# Tuning an antibody Fv against a DUF7689 domain

The target is a bacterial DUF7689 domain-containing protein.

Target sequence (residues unprefixed): MESLVEVFGGLDYEPCGNNGLESGFEKIALYERDGRFEHAALQTSTGRWRSKMGEGPVIEHPSPESLADGMYGNPTILMRRRRG

Starting Fv (H: heavy, L: light, each chain numbered sequentially): VH: DVQLQESGPSLVKPSQTLSLTCSVTGDSKNSIFWSWIRKFPGNRLEYMGYVMFNGSAFYNPSLKSRISITRDTSKNQYYLDLNSVTTEDTATYYCANGDLDYWGQGTLVTVSA VL: DIVLTQSPATLSVTPGNSVSLSCRASQSIRDSLHWYQQKSHESPRLLIKYASELESGIPSRFRGRGRGTRFRLSINSVETEDFGMYFCQQSRSRLLTFGGGTKLEIK

Backbone model:
Amino acid sequence: MESLVEVFGGLDYEPCGNNGLESGFEKIALYERDGRFEHAALQTSTGRWRSKMGEGPVIEHPSPESLADGMYGNPTILMRRRRG
Amino acid sequence: DVQLQESGPSLVKPSQTLSLTCSVTGDSKNSIFWSWIRKFPGNRLEYMGYVMFNGSAFYNPSLKSRISITRDTSKNQYYLDLNSVTTEDTATYYCANGDLDYWGQGTLVTVSA
Amino acid sequence: DIVLTQSPATLSVTPGNSVSLSCRASQSIRDSLHWYQQKSHESPRLLIKYASELESGIPSRFRGRGRGTRFRLSINSVETEDFGMYFCQQSRSRLLTFGGGTKLEIK
Repeated sequence: MESLVEVFGGLDYEPCGNNGLESGFEKIALYERDGRFEHAALQTSTGRWRSKMGEGPVIEHPSPESLADGMYGNPTILMRRRRG
Repeated sequence: DVQLQESGPSLVKPSQTLSLTCSVTGDSKNSIFWSWIRKFPGNRLEYMGYVMFNGSAFYNPSLKSRISITRDTSKNQYYLDLNSVTTEDTATYYCANGDLDYWGQGTLVTVSA
Repeated sequence: DIVLTQSPATLSVTPGNSVSLSCRASQSIRDSLHWYQQKSHESPRLLIKYASELESGIPSRFRGRGRGTRFRLSINSVETEDFGMYFCQQSRSRLLTFGGGTKLEIK
């Protein structure tokens, strides 16, 4: 997970401490299981989140926590960057 | 809005474990991790680490062998344990949310024989 | 570790005058620099996040600027309630670090 923070840092993401919608920013939540990266959820313009369930459909969910302890493990890192 | 309050002993003897509790009340729906910070005499601030809602934690490497940050989600409480303290651990201890925009009042812990 | 160096250590000012406080990072932290005020016997209070974003409820006389390694906090027309300690803090890495502080005091 630590090296993944550096990778997204190279894409202008910075760690943040809340999952709320912030004007002019886009956010991701990084999921891990057993210390390994499993999934990234994307924040939508309404403040809800989108995840693709493997080969299944894209789902929209209210928070990164709402998919916790599921097939993707747990959301342990939030990051944001400026749009455009 | 979120309110945080630290509690625990104000005096701890050297070599013992310092244990503090952060109690969180109010609306915390956007916060997924909680931090501990301490302020030494002389106004130096040190970030100690955080714990996530799921129990995952990050620790300042300088404290890694001595620190544990845990939580009880049913009580909305977050705990700091610092082992093998010395007088150099004398500080005001704060808990805070993930963005450090909400802080507790702070609690002074003195380590003295 | 990302080291933040604040200067000056102490800044004496007459109310009504303007001041500028400096924070320098040991490596680029982009916009991930935040400013706090701490008065005696109080907890730190967030003033500015991400270099220039004024926190809700903070007077507009506070202004932050900077990017990369050099950051400044300006206070236009200092008021008596502004005296106290000011700290910068970076969030570029998970190991958050703070500057050593600037004491703003009455001249």

Every structure and effect described here is predicted, with no input from binding measurements.

## Trial 1: L:R30W

Problem: What happens when tryptophan replaces arginine in CDR-L1?

Solution: The variant is predicted to bind far worse, and the starting design stays. L:Arg30 forms a salt bridge with target Asp12 and a hydrogen bond to the Gly9 backbone. With tryptophan, no reliable complex emerges. A rigid, neutral ring probably cannot stand in for a flexible positive group at this acidic site.

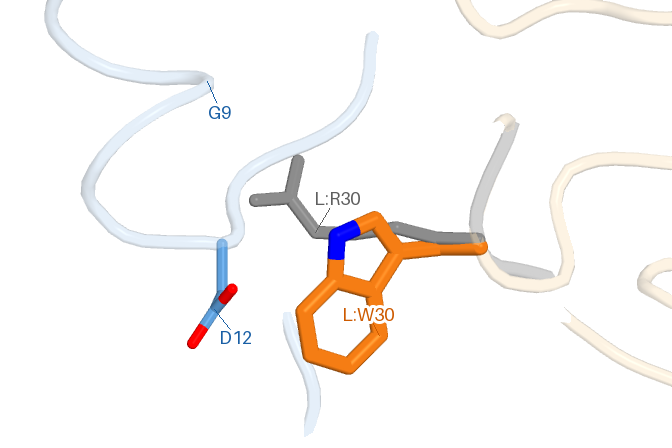
L:R30W overlaid on the earlier pose near Gly9 and Asp12, with the old side chain gray, the new one orange and target residues blue. Each close-up shows one of several predicted models, with close polar atoms joined by dashes; a bond that most other predictions lack is treated as absent in the text.

## Trial 2: H:N30S, H:D99L and L:R92G

Problem: How does the design take swaps in CDR-H1, CDR-H3 and CDR-L3 at once?

Solution: Together they are predicted to be severely damaging and are dropped. H:Asn30 pairs backbones with target Asn19, H:Asp99 hydrogen-bonds to Asn18 and the Gly17 backbone, and L:Arg92 bonds to the Gly9 backbone. The variant's placement is uncertain. Two polar anchors disappear together, so no single swap can be blamed.

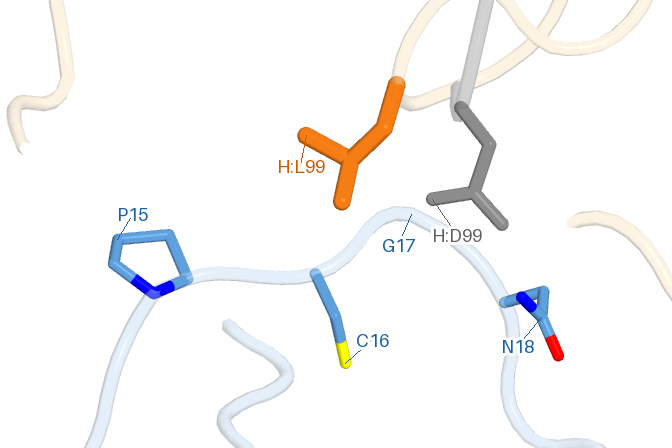
H:D99L overlaid on the earlier pose beside target Pro15 to Asn18.

## Trial 3: L:S32K

Problem: Does a long, positive side chain suit this CDR-L1 position?

Solution: L:S32K is expected to give a much stronger binder and becomes the best design so far. Serine offers one hydrogen bond, to target Glu14. Lysine lies against Asp12 and Glu14, forms a salt bridge with Asp12 and bonds to its backbone. Its reach and charge appear to complement this acidic loop. Elsewhere, H:Ile32 gains a backbone hydrogen bond with Gly17, while H:Phe53 leaves Ala68 and Pro75.

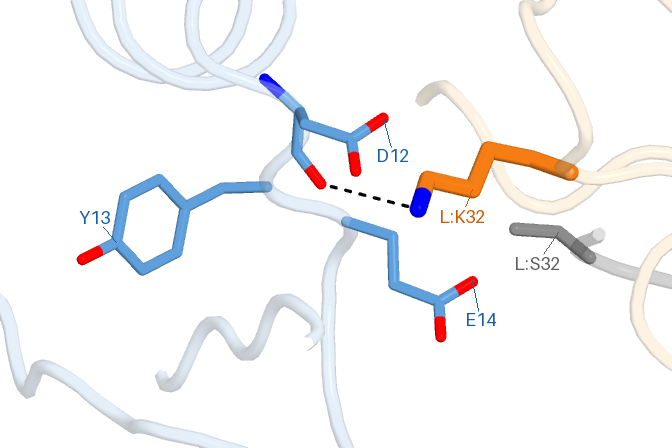
L:S32K with target Asp12, Tyr13 and Glu14.

## Trial 4: H:I32P, H:F33V and H:Y50P

Problem: What do two prolines and a valine do in CDR-H1 and CDR-H2?

Solution: This combination is predicted to bind far worse and is set aside. H:Ile32 bonds to target Gly17 and touches Asn19 and Leu78, H:Phe33 rests on Cys16 and Gly17, and H:Tyr50 only grazes Thr76. The variant has no dependable binding geometry. Proline lacks a backbone NH and valine covers less surface than phenylalanine, so any of the swaps could contribute.

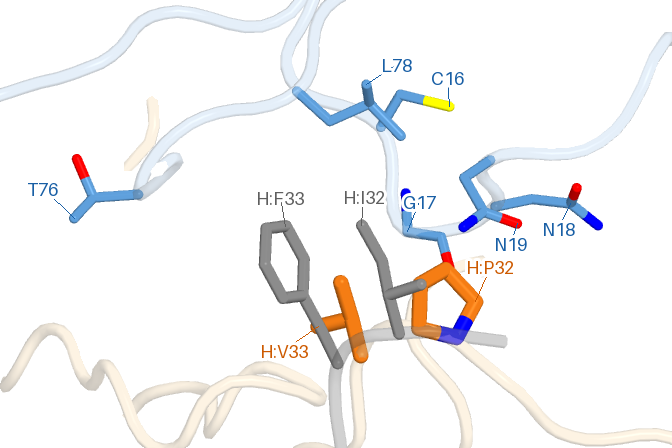
H:I32P and H:F33V overlaid on the earlier pose near target Cys16 to Asn19, Thr76 and Leu78.

## Trial 5: L:S91D

Problem: Can aspartate take the place of serine in CDR-L3?

Solution: A much weaker binder is expected, so serine stays. L:Ser91 hydrogen-bonds to target Glu14, whereas the aspartate variant cannot be placed with confidence. The likely cause is that a hydrogen-bond donor becomes a negative charge facing another negative charge.

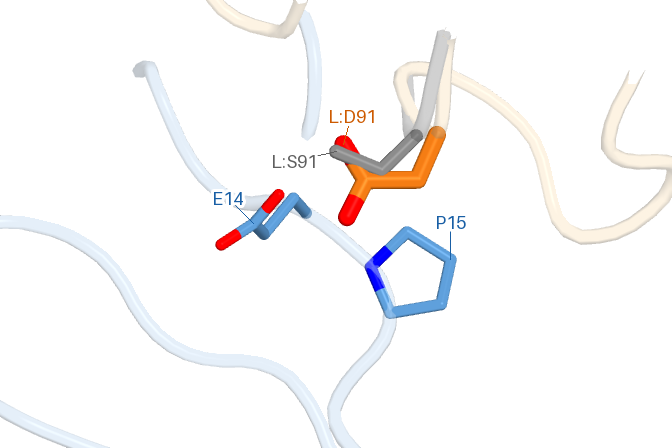
L:S91D overlaid on the earlier pose beside target Glu14 and Pro15.

## Trial 6: H:K29L

Problem: What follows from exchanging a CDR-H1 lysine for leucine?

Solution: The swap is predicted to be tolerated, with no clear gain, and is not kept. Both side chains merely brush target Asn18, which suggests that the interface makes little use of this position.

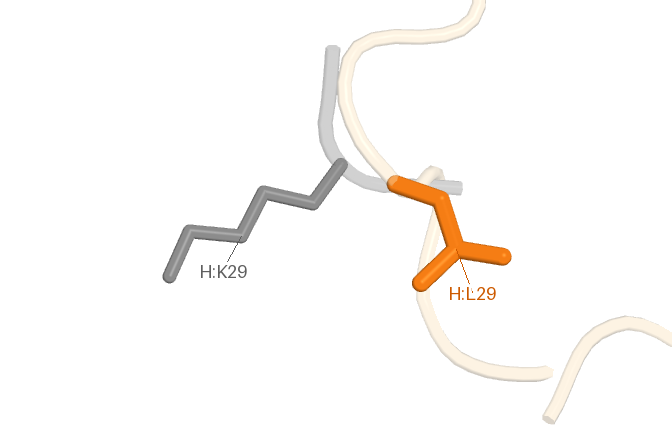
H:K29L, with no target residue close enough to be drawn.

## Trial 7: H:N30V, H:N54R and H:D99T

Problem: How does one swap in each heavy-chain CDR play out?

Solution: The trio is predicted to be highly damaging and is discarded. In the best design so far, H:Asn30 pairs with target Asn19, H:Asn54 bonds to the Pro75 backbone, and H:Asp99 bonds to Gly17 and forms a salt bridge with Arg80. No trustworthy complex is found for the variant. Threonine cannot make that salt bridge, though the other swaps may also matter.

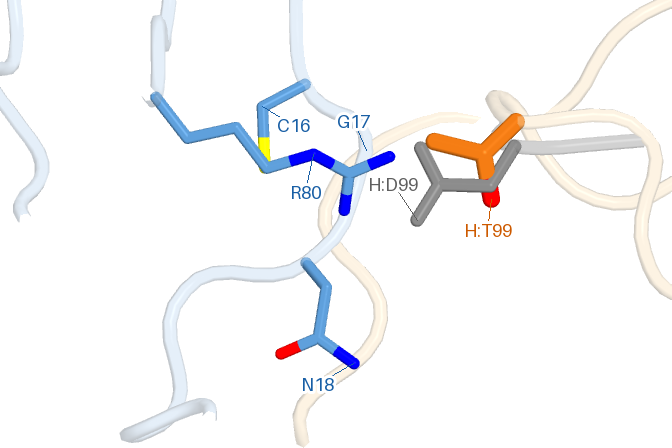
H:D99T overlaid on the earlier pose near target Cys16, Gly17, Asn18 and Arg80.

## Trial 8: H:N54K

Problem: What does a lysine bring to this CDR-H2 position?

Solution: Predicted binding is about unchanged, so asparagine remains. The hydrogen bond to the target Pro75 backbone gives way to contact with Ala68 and a salt bridge with Asp69, and other contacts shift both ways. The gains and losses seem to cancel: a new salt bridge need not improve a design.

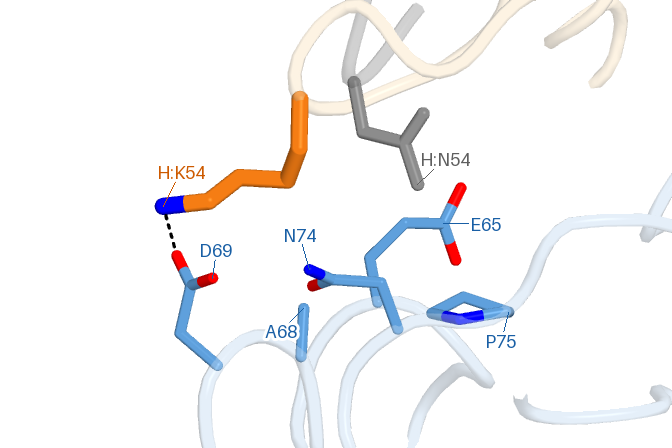
H:N54K with target Glu65, Ala68, Asp69, Asn74 and Pro75.

## Trial 9: H:Y50L, L:K32R and L:S93P

Problem: What comes of leucine in CDR-H2, arginine in CDR-L1 and proline in CDR-L3?

Solution: The result is predicted to bind far worse and is not carried forward. H:Tyr50 and L:Ser93 only skim target Thr76 and Pro15, respectively, while L:Lys32 is closely engaged with Asp12 and Glu14. The variant's pose is unresolved. Arginine's broader tip may fit poorly, or the other swaps may distort their loops.

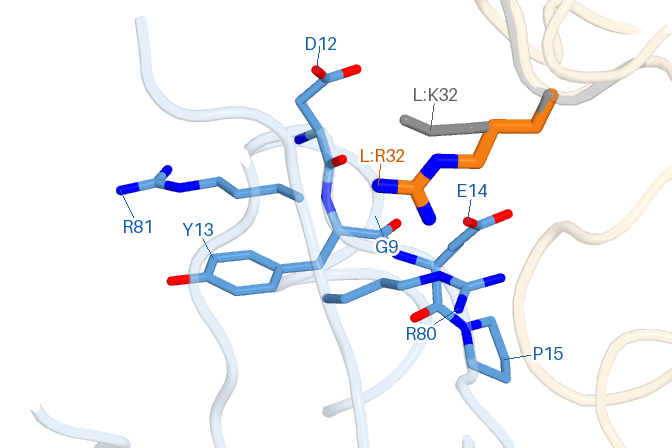
L:K32R overlaid on the earlier pose near target Asp12, Glu14 and Arg80.

## Trial 10: L:R92G

Problem: What is the effect of this CDR-L3 swap on its own?

Solution: Even alone it is predicted to be severely damaging, and arginine is retained. L:Arg92 now forms a salt bridge with target Glu6 and lies against Gly9 in the same helix. Glycine has no side chain for either job, and the predicted placement becomes unreliable. This swap could have been enough to explain trial 2, although the background differs.

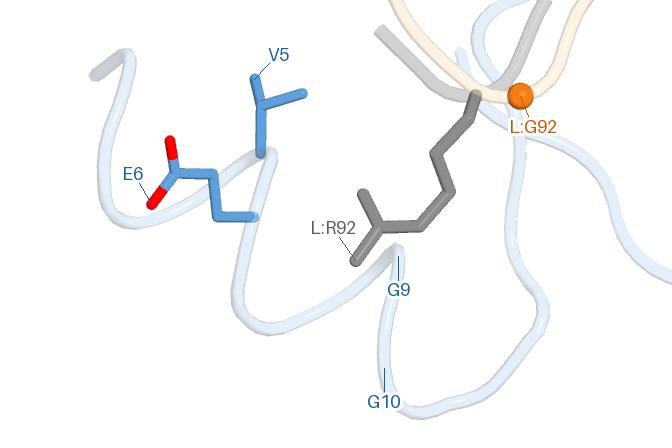
L:R92G with target Val5, Glu6, Gly9 and Gly10.

## Trial 11: H:Y50L, H:F58L and L:Y50K

Problem: How does the design fare with three aromatics replaced in CDR-H2 and CDR-L2?

Solution: It is expected to be a far weaker binder, so the swaps are dropped. The two heavy-chain rings hardly reach the target, but L:Tyr50 hydrogen-bonds to Glu14 and Arg80 and stacks against Glu14 and Phe25. No convincing complex results. Losing that ring is a plausible cause, but the heavy-chain rings may support the antibody's own structure.

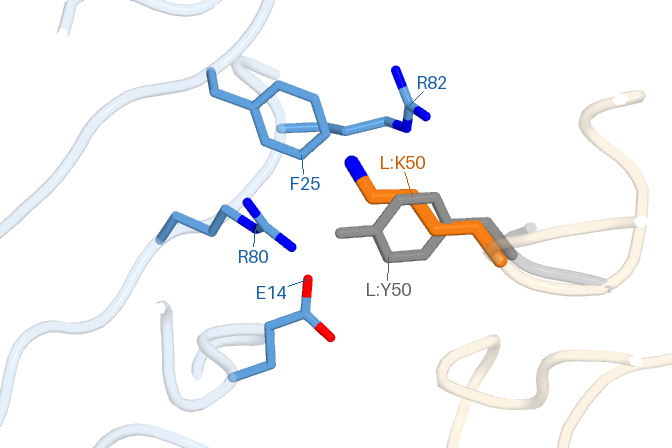
L:Y50K overlaid on the earlier pose near target Glu14, Phe25, Arg80 and Arg82.

## Trial 12: L:Y50H

Problem: How does histidine compare with tyrosine in CDR-L2?

Solution: Histidine is predicted to bind better, making this the best design so far. It keeps the hydrogen bond to target Glu14 and the packing against Glu14 and Phe25, but gives up the bond to Arg80. Nearby, L:Asp31 gains a salt bridge with Arg82. The smaller polar ring may preserve the useful contacts while letting its neighbours settle.

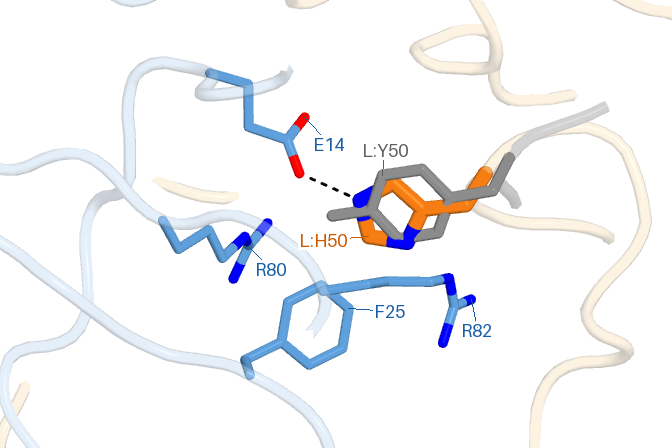
L:Y50H with target Glu14, Phe25, Arg80 and Arg82.

## Trial 13: H:N54G

Problem: What if this CDR-H2 position has no side chain?

Solution: The swap is predicted to be tolerated without benefit and is not adopted. The bond to the target Pro75 backbone disappears, and glycine only just reaches Glu65. As with lysine here, H:Phe33 picks up Ile77 and Leu78. Asparagine's hydrogen bond appears dispensable.

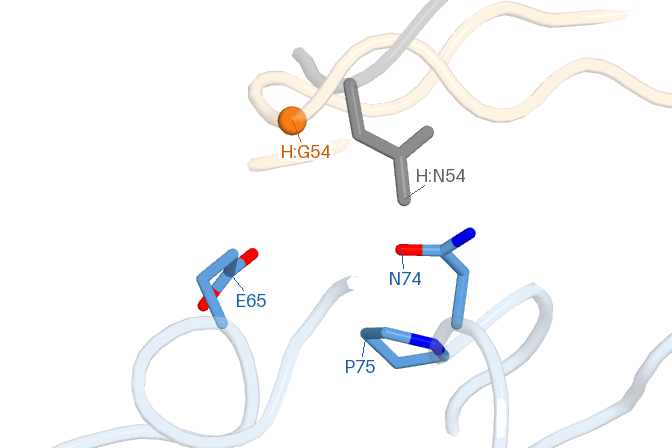
H:N54G with target Glu65, Asn74 and Pro75.

## Trial 14: H:D99E

Problem: What does one extra methylene do to the CDR-H3 acid?

Solution: The variant is predicted to bind much worse, so aspartate stays. Glutamate still bonds to the target Gly17 backbone and adds a bond to Asn18, but loses the Arg80 salt bridge while remaining near the like-charged Glu22. L:Arg30 also loses its bonds to Gly9 and Gly10, and L:Asp31 its bridge to Arg82. The longer side chain may nudge the whole Fv out of register.

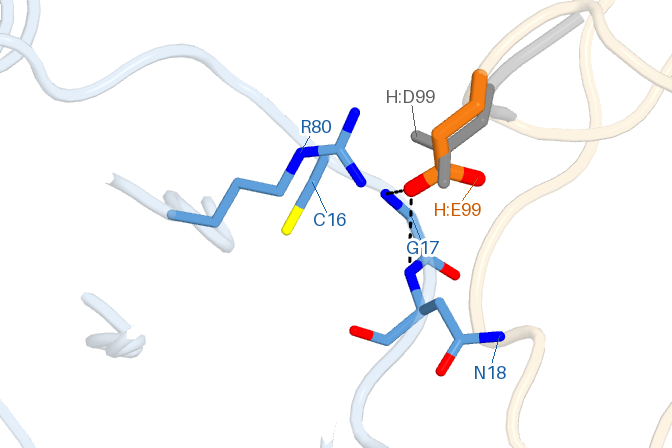
H:D99E with target Cys16, Gly17, Asn18 and Arg80.

## Trial 15: L:R94Y

Problem: Is tyrosine a match for this CDR-L3 position?

Solution: A weaker binder is expected, and the swap is not kept. L:Arg94 forms a salt bridge with target Glu2 and touches Pro15 and Ile77. Tyrosine leans on Glu2, Val5 and Ile77, losing the bridge and Pro15, while L:Arg30 loses its bond to Gly9. The ring may sit awkwardly between the helix and the loop.

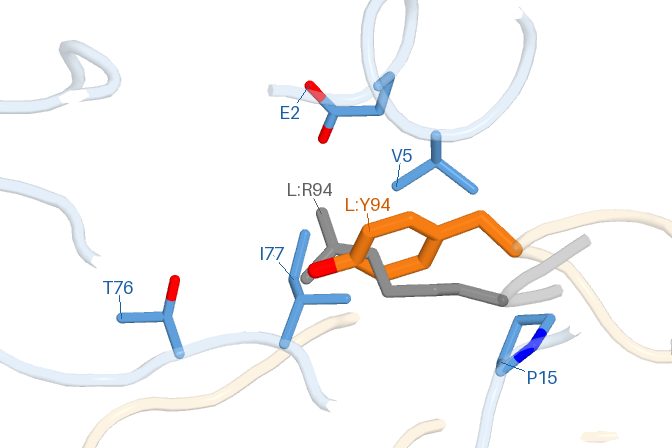
L:R94Y with target Glu2, Val5, Pro15, Thr76 and Ile77.

## Trial 16: L:R94L

Problem: And what about leucine at the same position?

Solution: Leucine is predicted to be advantageous and joins the best design so far. It too gives up the Glu2 salt bridge, so that loss alone cannot explain tyrosine's result. Leucine keeps contact with target Pro15, while H:Phe33 trades Cys16 for Thr76, Ile77 and Leu78. A compact nonpolar side chain seems to suit the proline and may let the heavy chain settle onto the strand.

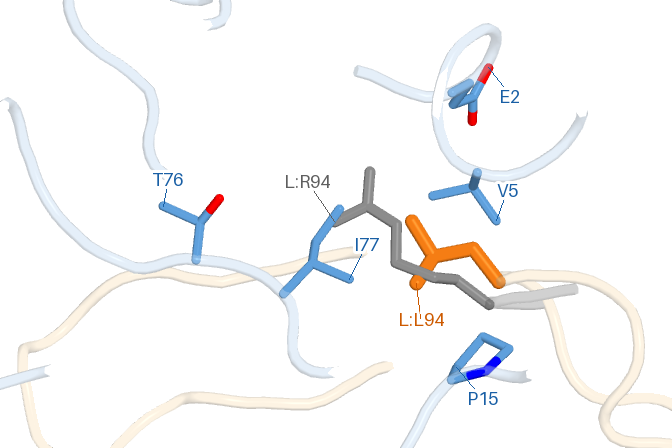
L:R94L with target Glu2, Val5, Pro15, Thr76 and Ile77.

## Trial 17: H:N30Y, H:F33Y and H:D99N

Problem: What results from two tyrosines in CDR-H1 and an amide in CDR-H3?

Solution: The set is predicted to bind worse and is left behind. H:Tyr30 keeps the backbone pairing with target Asn19. H:Tyr33 bonds to the Leu78 backbone but loses phenylalanine's packing along Thr76 to Leu78. H:Asn99 keeps the Gly17 bond but not the Arg80 salt bridge. Either loss could be responsible.

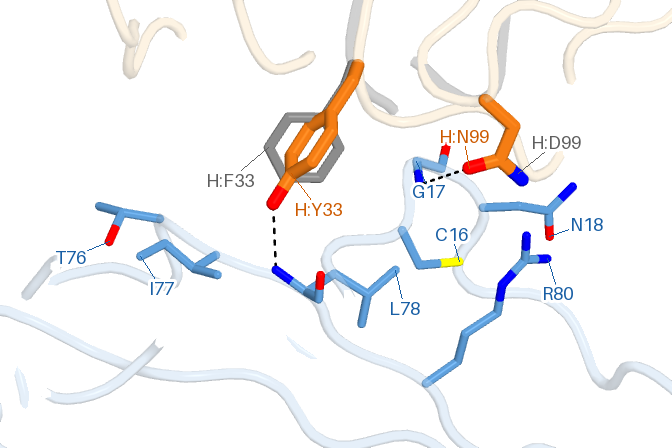
H:F33Y and H:D99N with target Cys16 to Asn18, Thr76 to Leu78 and Arg80.

## Trial 18: H:S31N, H:F53I and H:N54L

Problem: What happens with asparagine in CDR-H1 and two aliphatic residues in CDR-H2?

Solution: This variant is expected to be a stronger binder, and all three swaps are kept. H:Asn31, like serine, only grazes target Gly17 and Asn18. H:Ile53 rests on Glu65, where phenylalanine has no lasting target contact. H:Leu54 trades the Pro75 hydrogen bond for packing against Glu65 and Pro75. Although H:Tyr50 and H:Met52 lose contacts with Thr76, the added nonpolar fit may explain the gain. No swap is isolated.

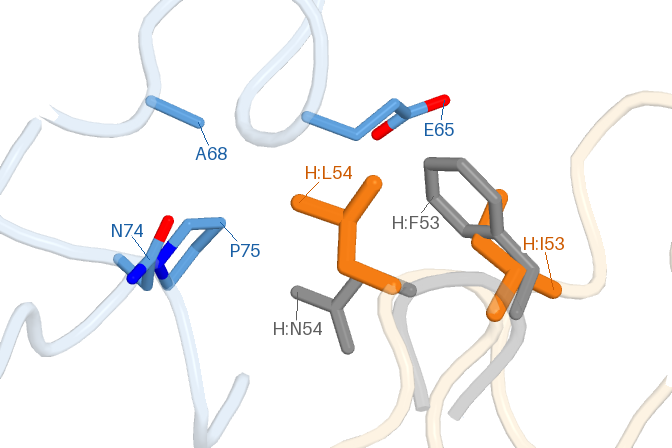
H:F53I and H:N54L with target Glu65, Ala68, Asn74 and Pro75.

## The resulting design

The best design overall carries L:S32K, L:Y50H, L:R94L, H:S31N, H:F53I and H:N54L. It is predicted to bind far better than the start, with a confidently modelled interface.

Final sequence: VH: DVQLQESGPSLVKPSQTLSLTCSVTGDSKNNIFWSWIRKFPGNRLEYMGYVMILGSAFYNPSLKSRISITRDTSKNQYYLDLNSVTTEDTATYYCANGDLDYWGQGTLVTVSA VL: DIVLTQSPATLSVTPGNSVSLSCRASQSIRDKLHWYQQKSHESPRLLIKHASELESGIPSRFRGRGRGTRFRLSINSVETEDFGMYFCQQSRSLLLTFGGGTKLEIK

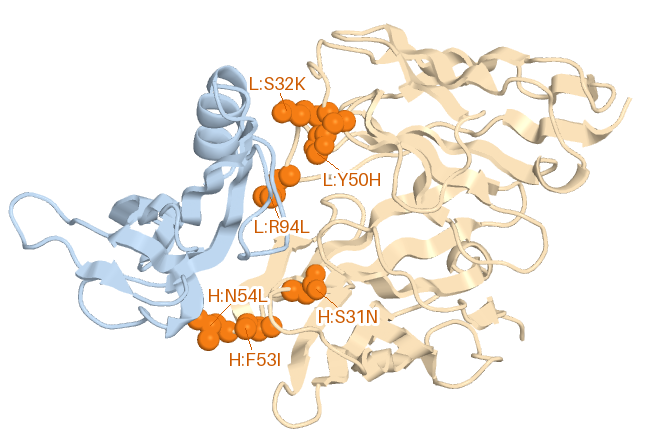
The final complex, with the target pale blue, the binder pale orange and side chains that differ from the start as orange spheres.

## What this target wants

The predictions favor positive side chains along the target's acidic stretch: L:Arg92 at Glu6, and L:Arg30 and L:Lys32 at Asp12. Target Glu14 is best served by hydrogen-bond donors, with small L:Ser91 on one hand and the compact ring of L:His50, which also meets Phe25, on the other. Target Arg80 pairs with the short acid H:Asp99, and Arg82 with L:Asp31 and L:Glu53.

H:Asn30 and H:Ile32 hold the Gly17 to Asn19 loop through backbone bonds. Nonpolar side chains are favored at L:Leu94 against Pro15 and H:Phe33 along Thr76 to Leu78, and probably at H:Ile53 and H:Leu54 near Glu65 and Pro75. Positions H:29 and H:54 tolerate change.

The predictions argue against an acid at L:91, tryptophan at L:30, glycine at L:92, tyrosine at L:94 and a longer acid at H:99. Prolines and the other replacements at H:99 appear only in combinations that fare worse, so they call for caution.